The target was the chemotaxis protein CheW from Lacrimispora indolis: MEERMSSTNELQVLVTGVAGNTFGINIAKIQELAWYQDVQRIPHSNPCIEGTVHLRGEAFTVVDLAKYLDLPASKDPEHDLLIIMGFKQMGMAFHVHQADAISRISWETIEKPDSELYGDKDNIVIGIAKADDRVITLIDLEWIMHEIAAVLSAEAQTSETADNYGNSNRESSFIGQVLCCE

The starting design was a 71-residue minibinder: LRNAELRSVRRDPNDPNRYIAEYRDLDTGETVDLSISYDQLALIIEKGGRQASVSPEDIKKGRLPNLQIPQ

This is the structural model for those sequences.
């Protein structure tokens, strides 16, 4: 939370939409914005994972933010976007439904989150901002990325023992309940 | 570049205050990377500029691409 505050008194956010809900993402954390195209859909034990996308020779796990937040799927994916979080071996692409603006938000105007909004997912909500008659829920995609990276790391270890197929992945099942079924 | 589609925008690794906009020429399929400012990025997002007429000379001079607003 405090590390998201810059030495300035303003936060620059990408104002993005998911199923009619307005979210704000710290633009300093975003590596790339891309149209939702060429996603290779792959069934996954974690239902929030849509598959992979390749950008300039690198593969990124595609995460359905709507599914993570228990919101409806997009009805017009041809205009959807990917928000790429650009970290080393942990890079991910977050599927969102639109991008509306880039806004400067004063830290002093950010209100404490109402825990009722997303229940068990209060850890991802940084705060609530109001701009131009709109309520913007500020969310921490980096937190989500770390949760999913932990799931993927656990699956890699389970794959090393995958010869015991037919057994549910205990670590993935436990982490998956935390990430998607809250 | 007359008929281009914006494919992505990424941070310029050599300048934290600039971005690289990747356009695809819809007639040839070639990809063209253009350096843009934060203010140009903000305008592209607000106008929904998926297609543009893009001139490298306009970009060098800090002028905004001629955006076509999608429906």
């Amino acid at each position: 939370m405090e590390e998201r505050m810059s030495s300035t008194n303003e936060l620059q956010v990408l104002v993005t939409g998911v199923a009619g809900n307005t979210f704000g993402i710290n633009i300093a954390k975003i590596q790339e914005l891309a149209w939702y195209q060429d996603v290779q859909r792959i069934p996954h034990s974690n239902p929030c994972i849509e598959g992979t996308v390749h950008l300039r020779g690198e593969a990124f796990t595609v995460v359905d933010l709507a599914k993570y937040l228990d919101l409806p799927a997009s009805k017009d994916p041809e205009h959807d976007l990917l928000i790429i979080m650009g970290f080393k071996q942990m890079g991910m692409a977050f599927h969102v439904h639109q991008a509306d603006a880039i806004s400067r938000i004063s830290w002093e105007t950010i209100e404490k989150p109402d825990s009722e909004l997303y229940g068990d997912k209060d850890n991802i909500v940084i705060g609530i901002a109001k701009a131009d008659d709109r309520v913007i829920t500020l969310i921490d995609l980096e937190w989500i990325m770390h949760e999913i990276a932990a799931v993927l790391s656990a699956e890699a270890q389970t794959s090393e023992t995958a010869d015991n197929y037919g057994n549910s992945n205990r670590e993935s099942s436990f982490i998956g309940q935390v990430l998607c079924c809250e | 570049l007359r008929n281009a589609e914006l494919r992505s925008v990424r941070r310029d690794p050599n300048d934290p205050n600039r971005y690289i906009a990747e356009y695809r020429d819809l007639d040839t399929g070639e990809t063209v990377d253009l350096s843009i400012s934060y203010d140009q990025l903000a305008l592209i997002i607000e106008k929904g500029g998926r297609q543009a007429s893009v001139s490298p000379e306009d970009i060098k001079k800090g002028r905004l691409p001629n955006l076509q607003i999608p429906q």

The site lay mainly on the target's strands and had two parts. In one, the binder's first strand paired with the target stretch from Gln31 to Trp35, its side chains reaching target Glu32, Gln37, Asp38 and Arg56. In the other, the binder's helix rested on a largely nonpolar patch formed by target Ala99, Ala101 and Ile102, with Gln12 nearby.

All structures were model-generated, and the effects on binding were predicted from them, not measured. Each round tested one mutation against the parent sequence, meaning the best design up to that point.

Round 1 put glutamine in place of Glu22, on the binder's second strand, and the variant tied with the parent sequence on predicted affinity. Glu22 had formed a salt bridge with target Arg56, whereas the neutral amide found no steady partner. Binder Ala42 also lost touch with target Ile102. The salt bridge apparently contributed little overall, as often happens when water competes for both charges. The mutation was not kept.

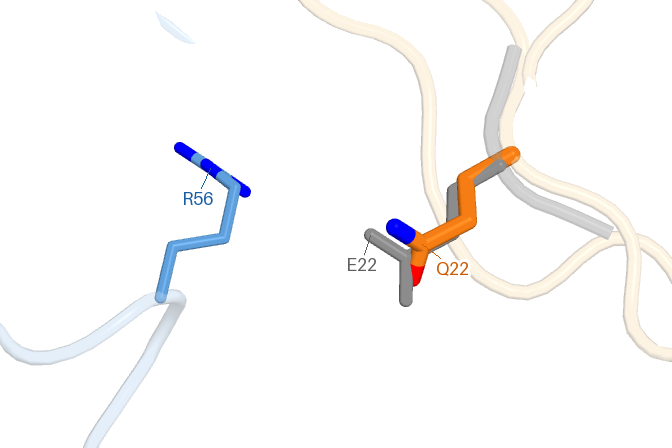
Glutamine in place of binder Glu22 near target Arg56, with the old side chain gray, the new one orange and the target blue. In every panel, a dashed line is a polar contact in that particular model; the description keeps to bonds found in a majority of the models.

For round 2, alanine in place of Arg7 on the first strand, the model expected binding to fall. Arginine had made a backbone hydrogen bond with target Trp35, a hydrogen bond to Gln37 and a salt bridge with Asp38. Alanine only grazed target Ala34 and Trp35. The loss thus extended to the backbone pairing, which may have mattered more than the charge. A new hydrogen bond from binder Ser8 to target Arg56 did not compensate, and Arg7 stayed.

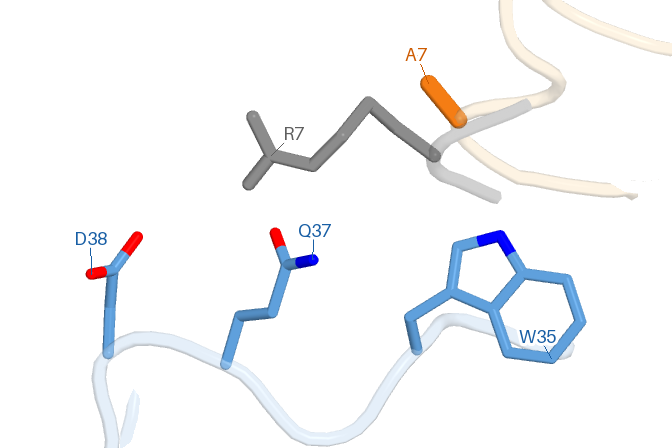
Alanine in place of binder Arg7, with target Trp35, Gln37 and Asp38.

Round 3 tried proline in place of Gln51, on the fourth strand, and the prediction was a probable wash. Glutamine had no lasting contact with the target, while the proline ring lay against target Trp35. Proline often sits well on aromatic rings, but this contact came with the loss of the one between binder Ala42 and target Ile102, and brought no net gain. The parent sequence stood.

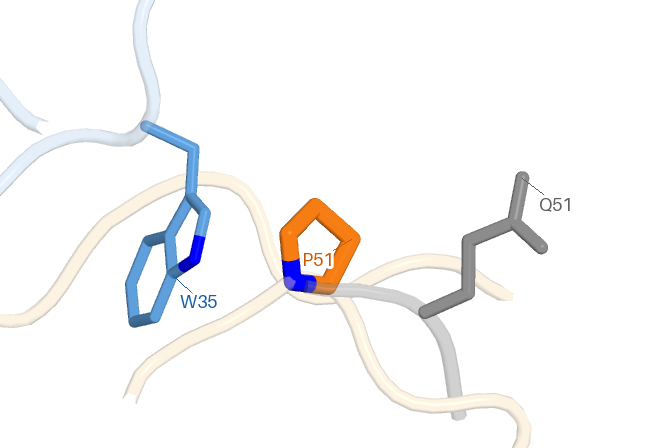
Proline in place of binder Gln51 beside target Trp35, with the old binder laid onto the new pose.

In round 4, threonine in place of Ile45 in the helix, predicted binding was judged far worse. Isoleucine had covered target Ala99, Ala101 and Ile102, and threonine reached only the latter two. Elsewhere, binder Arg7 lost its salt bridge with target Asp38, and binder Arg11 and Ala42 lost their packing, although Tyr38 gained a contact with target Ile27. A hydroxyl is costly to bury against nonpolar side chains, and it probably unsettled the wider interface. The mutation was dropped.

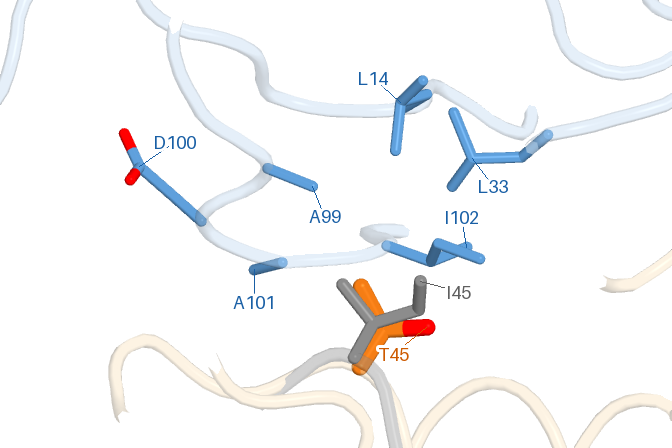
Threonine in place of binder Ile45, with target Leu14, Leu33 and Ala99 through Ile102.

The round 5 sequence, with isoleucine in place of Ala42 in the helix, was predicted to bind more tightly. Both residues touched target Ile102, but a branched hydrocarbon offers more surface than a methyl group and probably fitted against it more fully. Binder Tyr38 also gained a hydrogen bond to target Gln12. This variant became the parent sequence.

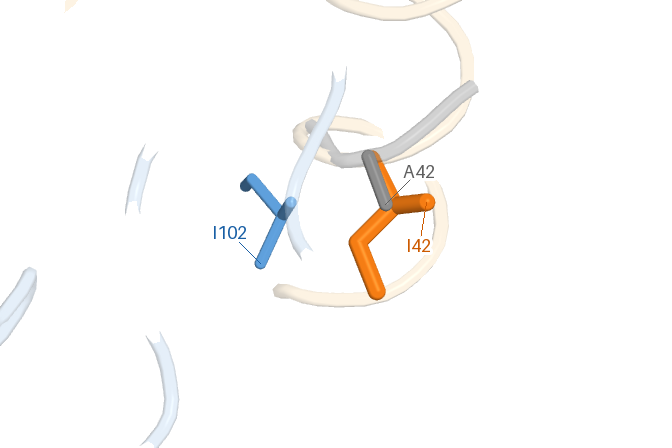
Isoleucine in place of binder Ala42, with target Ile102.

Round 6 put tryptophan in place of the new Ile42, and predicted binding deteriorated. Tryptophan still lay on target Ile102, but binder Glu22 lost its salt bridge with target Arg56 and came near the like-charged Glu32. Since losing that bridge had been harmless in round 1, a likelier explanation was that the bulky ring fitted poorly and shifted the binder, with the charge repulsion perhaps adding to the cost. Ile42 was retained.

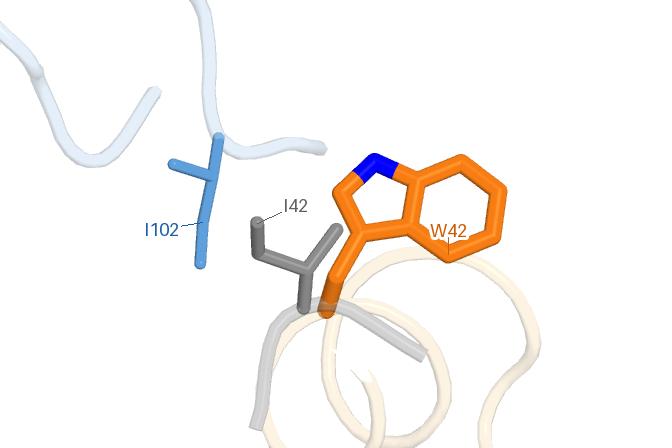
Tryptophan in place of binder Ile42, with target Ile102.

With lysine in place of Gln51 in round 7, the variant drew level with the parent sequence on computed affinity. Neither side chain engaged the target steadily, so the added charge had no evident partner. Binder Leu6 stopped packing against target Trp35, at no apparent cost. The mutation was set aside.

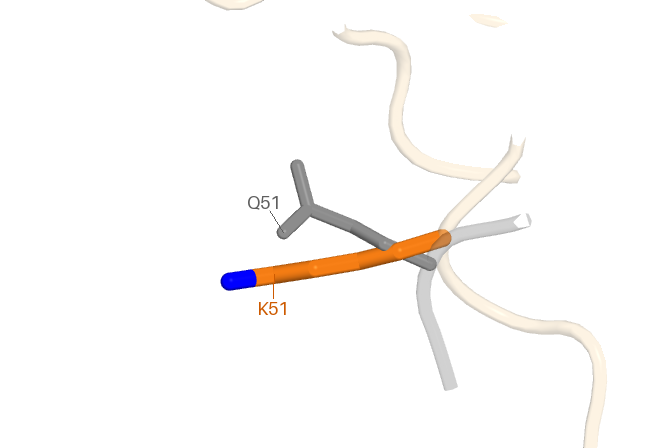
Lysine in place of binder Gln51, with no target residue close enough to draw.

For asparagine in place of Glu5, on the first strand in round 8, the model expected binding to hold. Glutamate had only brushed target Gln37, and the shorter, neutral asparagine made no regular contact. There seemed to be little to lose at this position, and the parent sequence was unchanged.

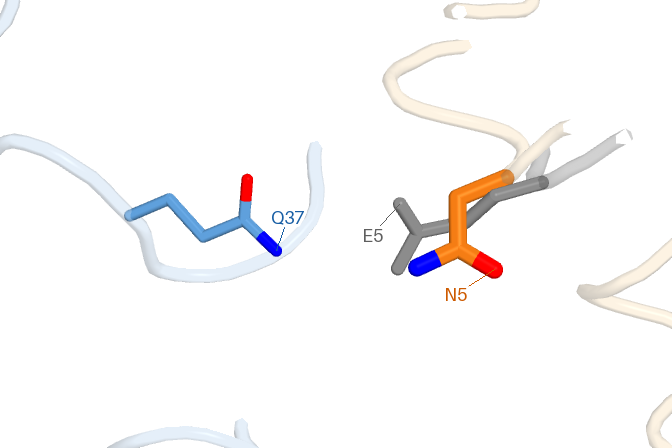
Asparagine in place of binder Glu5, with target Gln37.

Round 9 placed lysine at the position of Asn3, early in the first strand, and was predicted to be a probable improvement. Neither residue had a steady contact with the target, so the contacts did not explain the gain. A long-range attraction to acidic target residues or an effect on the binder's own strand was possible, but neither was demonstrated. Lys3 was carried forward.

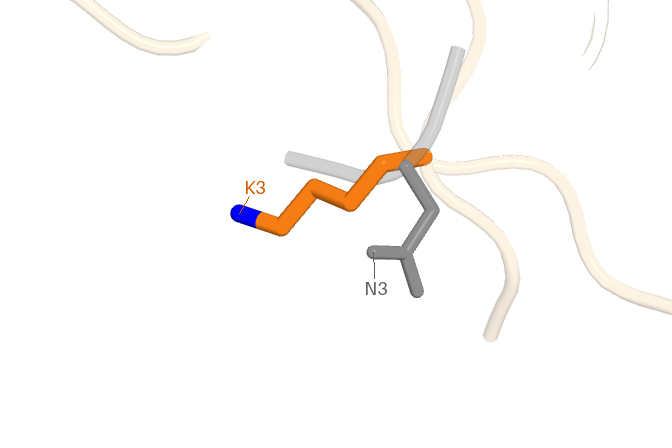
Lysine in place of binder Asn3, with no target residue in range.

In round 10, methionine in place of Ser8 on the first strand, modelled binding was judged worse. Serine had nestled against target Glu32 and Ala34 while hydrogen bonding to Glu32. Methionine kept the packing but had no hydroxyl to offer the carboxylate. The missing bond was a plausible cause, though the longer side chain may also have suited the space poorly. Ser8 stayed.

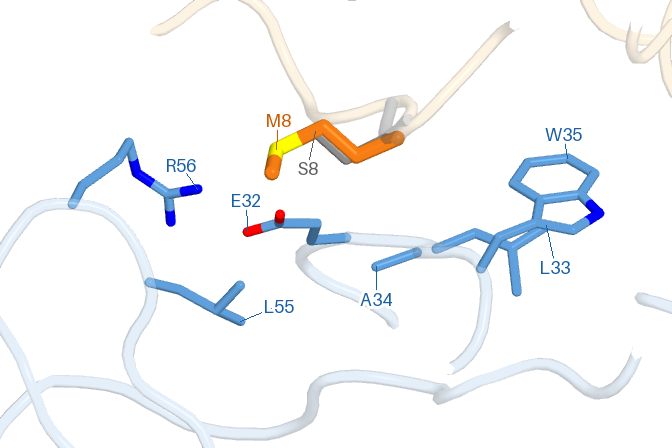
Methionine in place of binder Ser8, with target Glu32 through Trp35, Leu55 and Arg56.

Round 11 returned to lysine in place of Gln51, now alongside Lys3, and the sequence was predicted to bind with unchanged tightness. As before, neither residue held a contact with the target. Set beside round 9, this suggested that extra positive charge was not helpful at just any position. The mutation was not adopted.

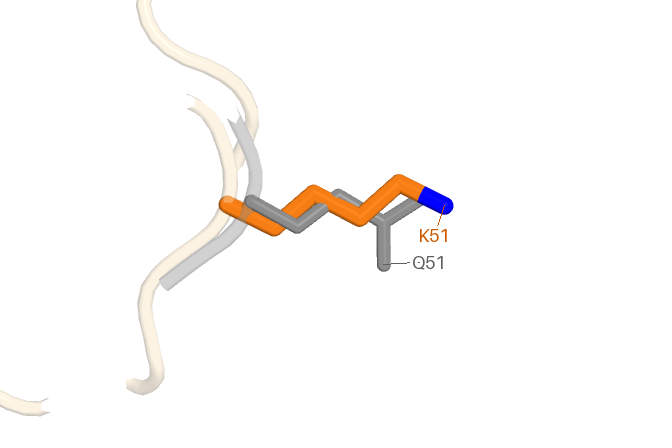
Lysine in place of binder Gln51 in the Lys3 background, with no target residue near enough to show.

Round 12 put glutamine in place of Tyr38 in the helix, and predicted binding persisted at the level of the parent sequence. Tyrosine had both packed against target Gln12 and hydrogen bonded to it. Glutamine kept the hydrogen bond without the packing, which implied that the aromatic ring was dispensable when an amide took over the polar contact. With nothing gained, Tyr38 remained.

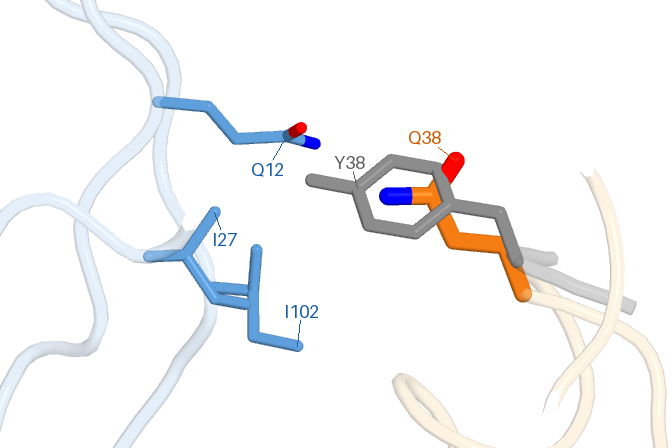
Glutamine in place of binder Tyr38, with target Gln12, Ile27 and Ile102.

With leucine in place of Ala4, on the first strand in round 13, the variant beat the parent sequence on predicted affinity. Neither alanine nor leucine touched the target consistently, leaving no direct explanation at the interface. Leucine is generally more at home in a strand than alanine and might have steadied the segment leading into the pairing, but that was conjecture. Leu4 joined Lys3 and Ile42 in the parent sequence.

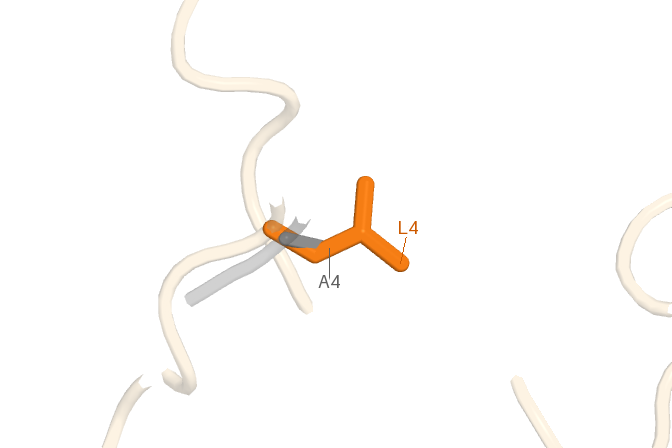
Leucine in place of binder Ala4, with no target residue close enough to draw.

For round 14, lysine in place of Arg7, the model expected binding to stay about the same. Lysine gave up the hydrogen bond to target Gln37 and the salt bridge with Asp38, but preserved the backbone hydrogen bond with Trp35. Alanine in round 2 had lost that bond as well. Together the variants suggested that what counted was the backbone pairing, which both long, basic residues supported. Arg7 was kept.

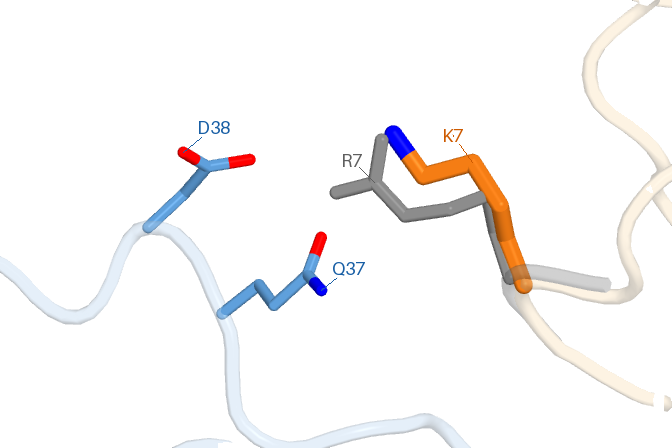
Lysine in place of binder Arg7, with target Gln37 and Asp38.

Round 15, valine in place of Arg11 on the first strand, was computed to be a probable wash. Arginine had hydrogen bonded to the backbone of target Ile27. Valine, a good strand former, instead made a backbone hydrogen bond with target Gln31. One interaction seemingly stood in for the other, and the parent sequence was retained.

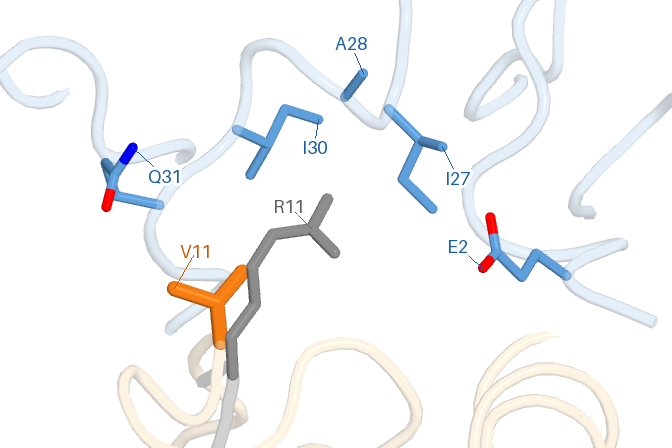
Valine in place of binder Arg11, with target Ile27, Ala28, Ile30 and Gln31.

In round 16, valine in place of Ile45, predicted binding was judged equivalent. In this parent sequence isoleucine rested on target Ala99 and Ala101. Valine touched both and Ile102 as well, while binder Tyr38 lost its contact with Ile102. Valine has nearly the shape of threonine, so the large drop in round 4 probably reflected polarity more than size, although the two were tested in different backgrounds. Ile45 stayed.

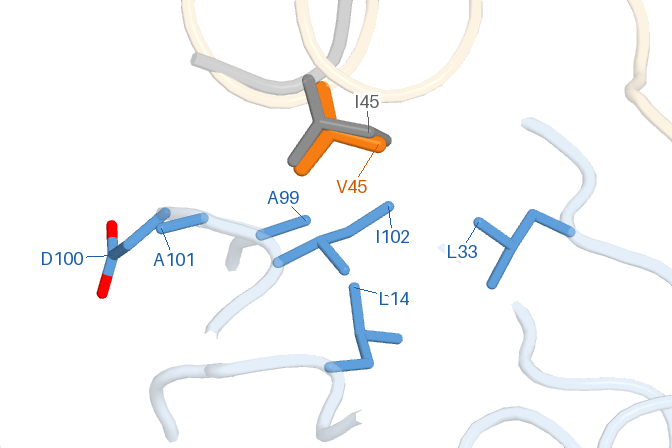
Valine in place of binder Ile45, with target Leu14, Leu33 and Ala99 through Ile102.

Round 17 revisited glutamine in place of Tyr38, now with Leu4 present, and the sequence was predicted to bind about as tightly as before. This time tyrosine had been lying against target Ile102, and glutamine exchanged that contact for a hydrogen bond to target Gln12. The position appeared able to serve either the nonpolar patch or its polar neighbor. The mutation was not kept.

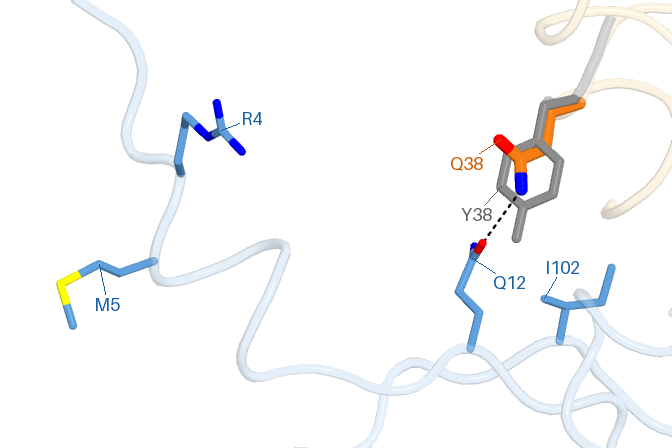
Glutamine in place of binder Tyr38, with target Arg4, Met5, Gln12 and Ile102.

Round 18 put threonine in place of Ser8, and predicted binding was essentially unchanged. Threonine preserved the hydrogen bond to target Glu32 and the packing on Glu32 and Ala34, supporting the inference that methionine had lacked a small, hydroxyl-bearing side chain's fit. Binder Ile44, Ile45 and Arg50 gained contacts with target Trp35, Leu14 and Gln37, respectively, without a net benefit. Ser8 remained.

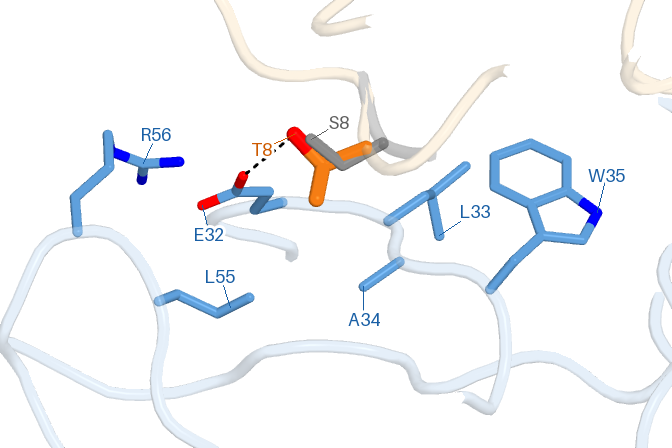
Threonine in place of binder Ser8, with target Glu32 through Trp35, Leu55 and Arg56.

The best design overall came from round 13 and carried lysine in place of Asn3, leucine in place of Ala4 and isoleucine in place of Ala42. It was predicted to bind far better than the starting design, through a confidently modelled interface. Its sequence was: LRKLELRSVRRDPNDPNRYIAEYRDLDTGETVDLSISYDQLILIIEKGGRQASVSPEDIKKGRLPNLQIPQ

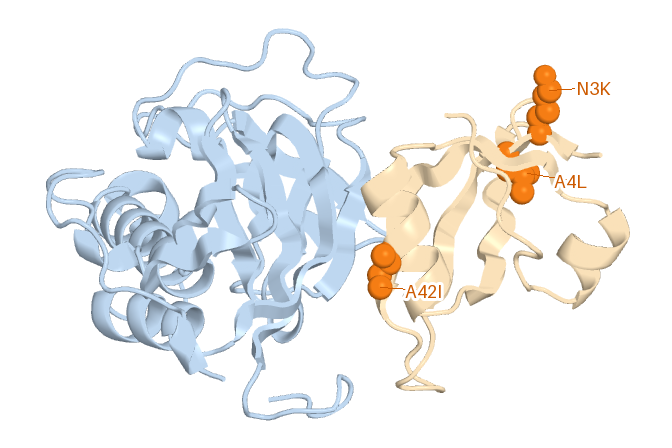
The final complex, with the target pale blue, the binder pale orange and the side chains that differ from the start as orange spheres.

The predictions favored a binder that paired its first strand with target Leu33 and Trp35, through the backbone of binder Val9 and Arg7, and laid nonpolar helix residues over target Ala99, Ala101 and Ile102. On the strand, they favored arginine or lysine at position 7 and serine or threonine at position 8, facing target Glu32. On the helix, they favored isoleucine at 42 and isoleucine or valine at 45. Lys3 and Leu4 also improved predicted binding, for reasons the contacts did not reveal.

Binder positions 5, 11, 22, 38 and 51 tolerated the substitutions tried, and neither salt bridge appeared essential. Binder Leu6, Val9, Arg10, Leu41, Glu46 and Arg50 touched the target but were never varied. The predictions argued against alanine at 7, methionine at 8, a ring as bulky as tryptophan at 42 and, most strongly, polar threonine against the nonpolar patch at 45.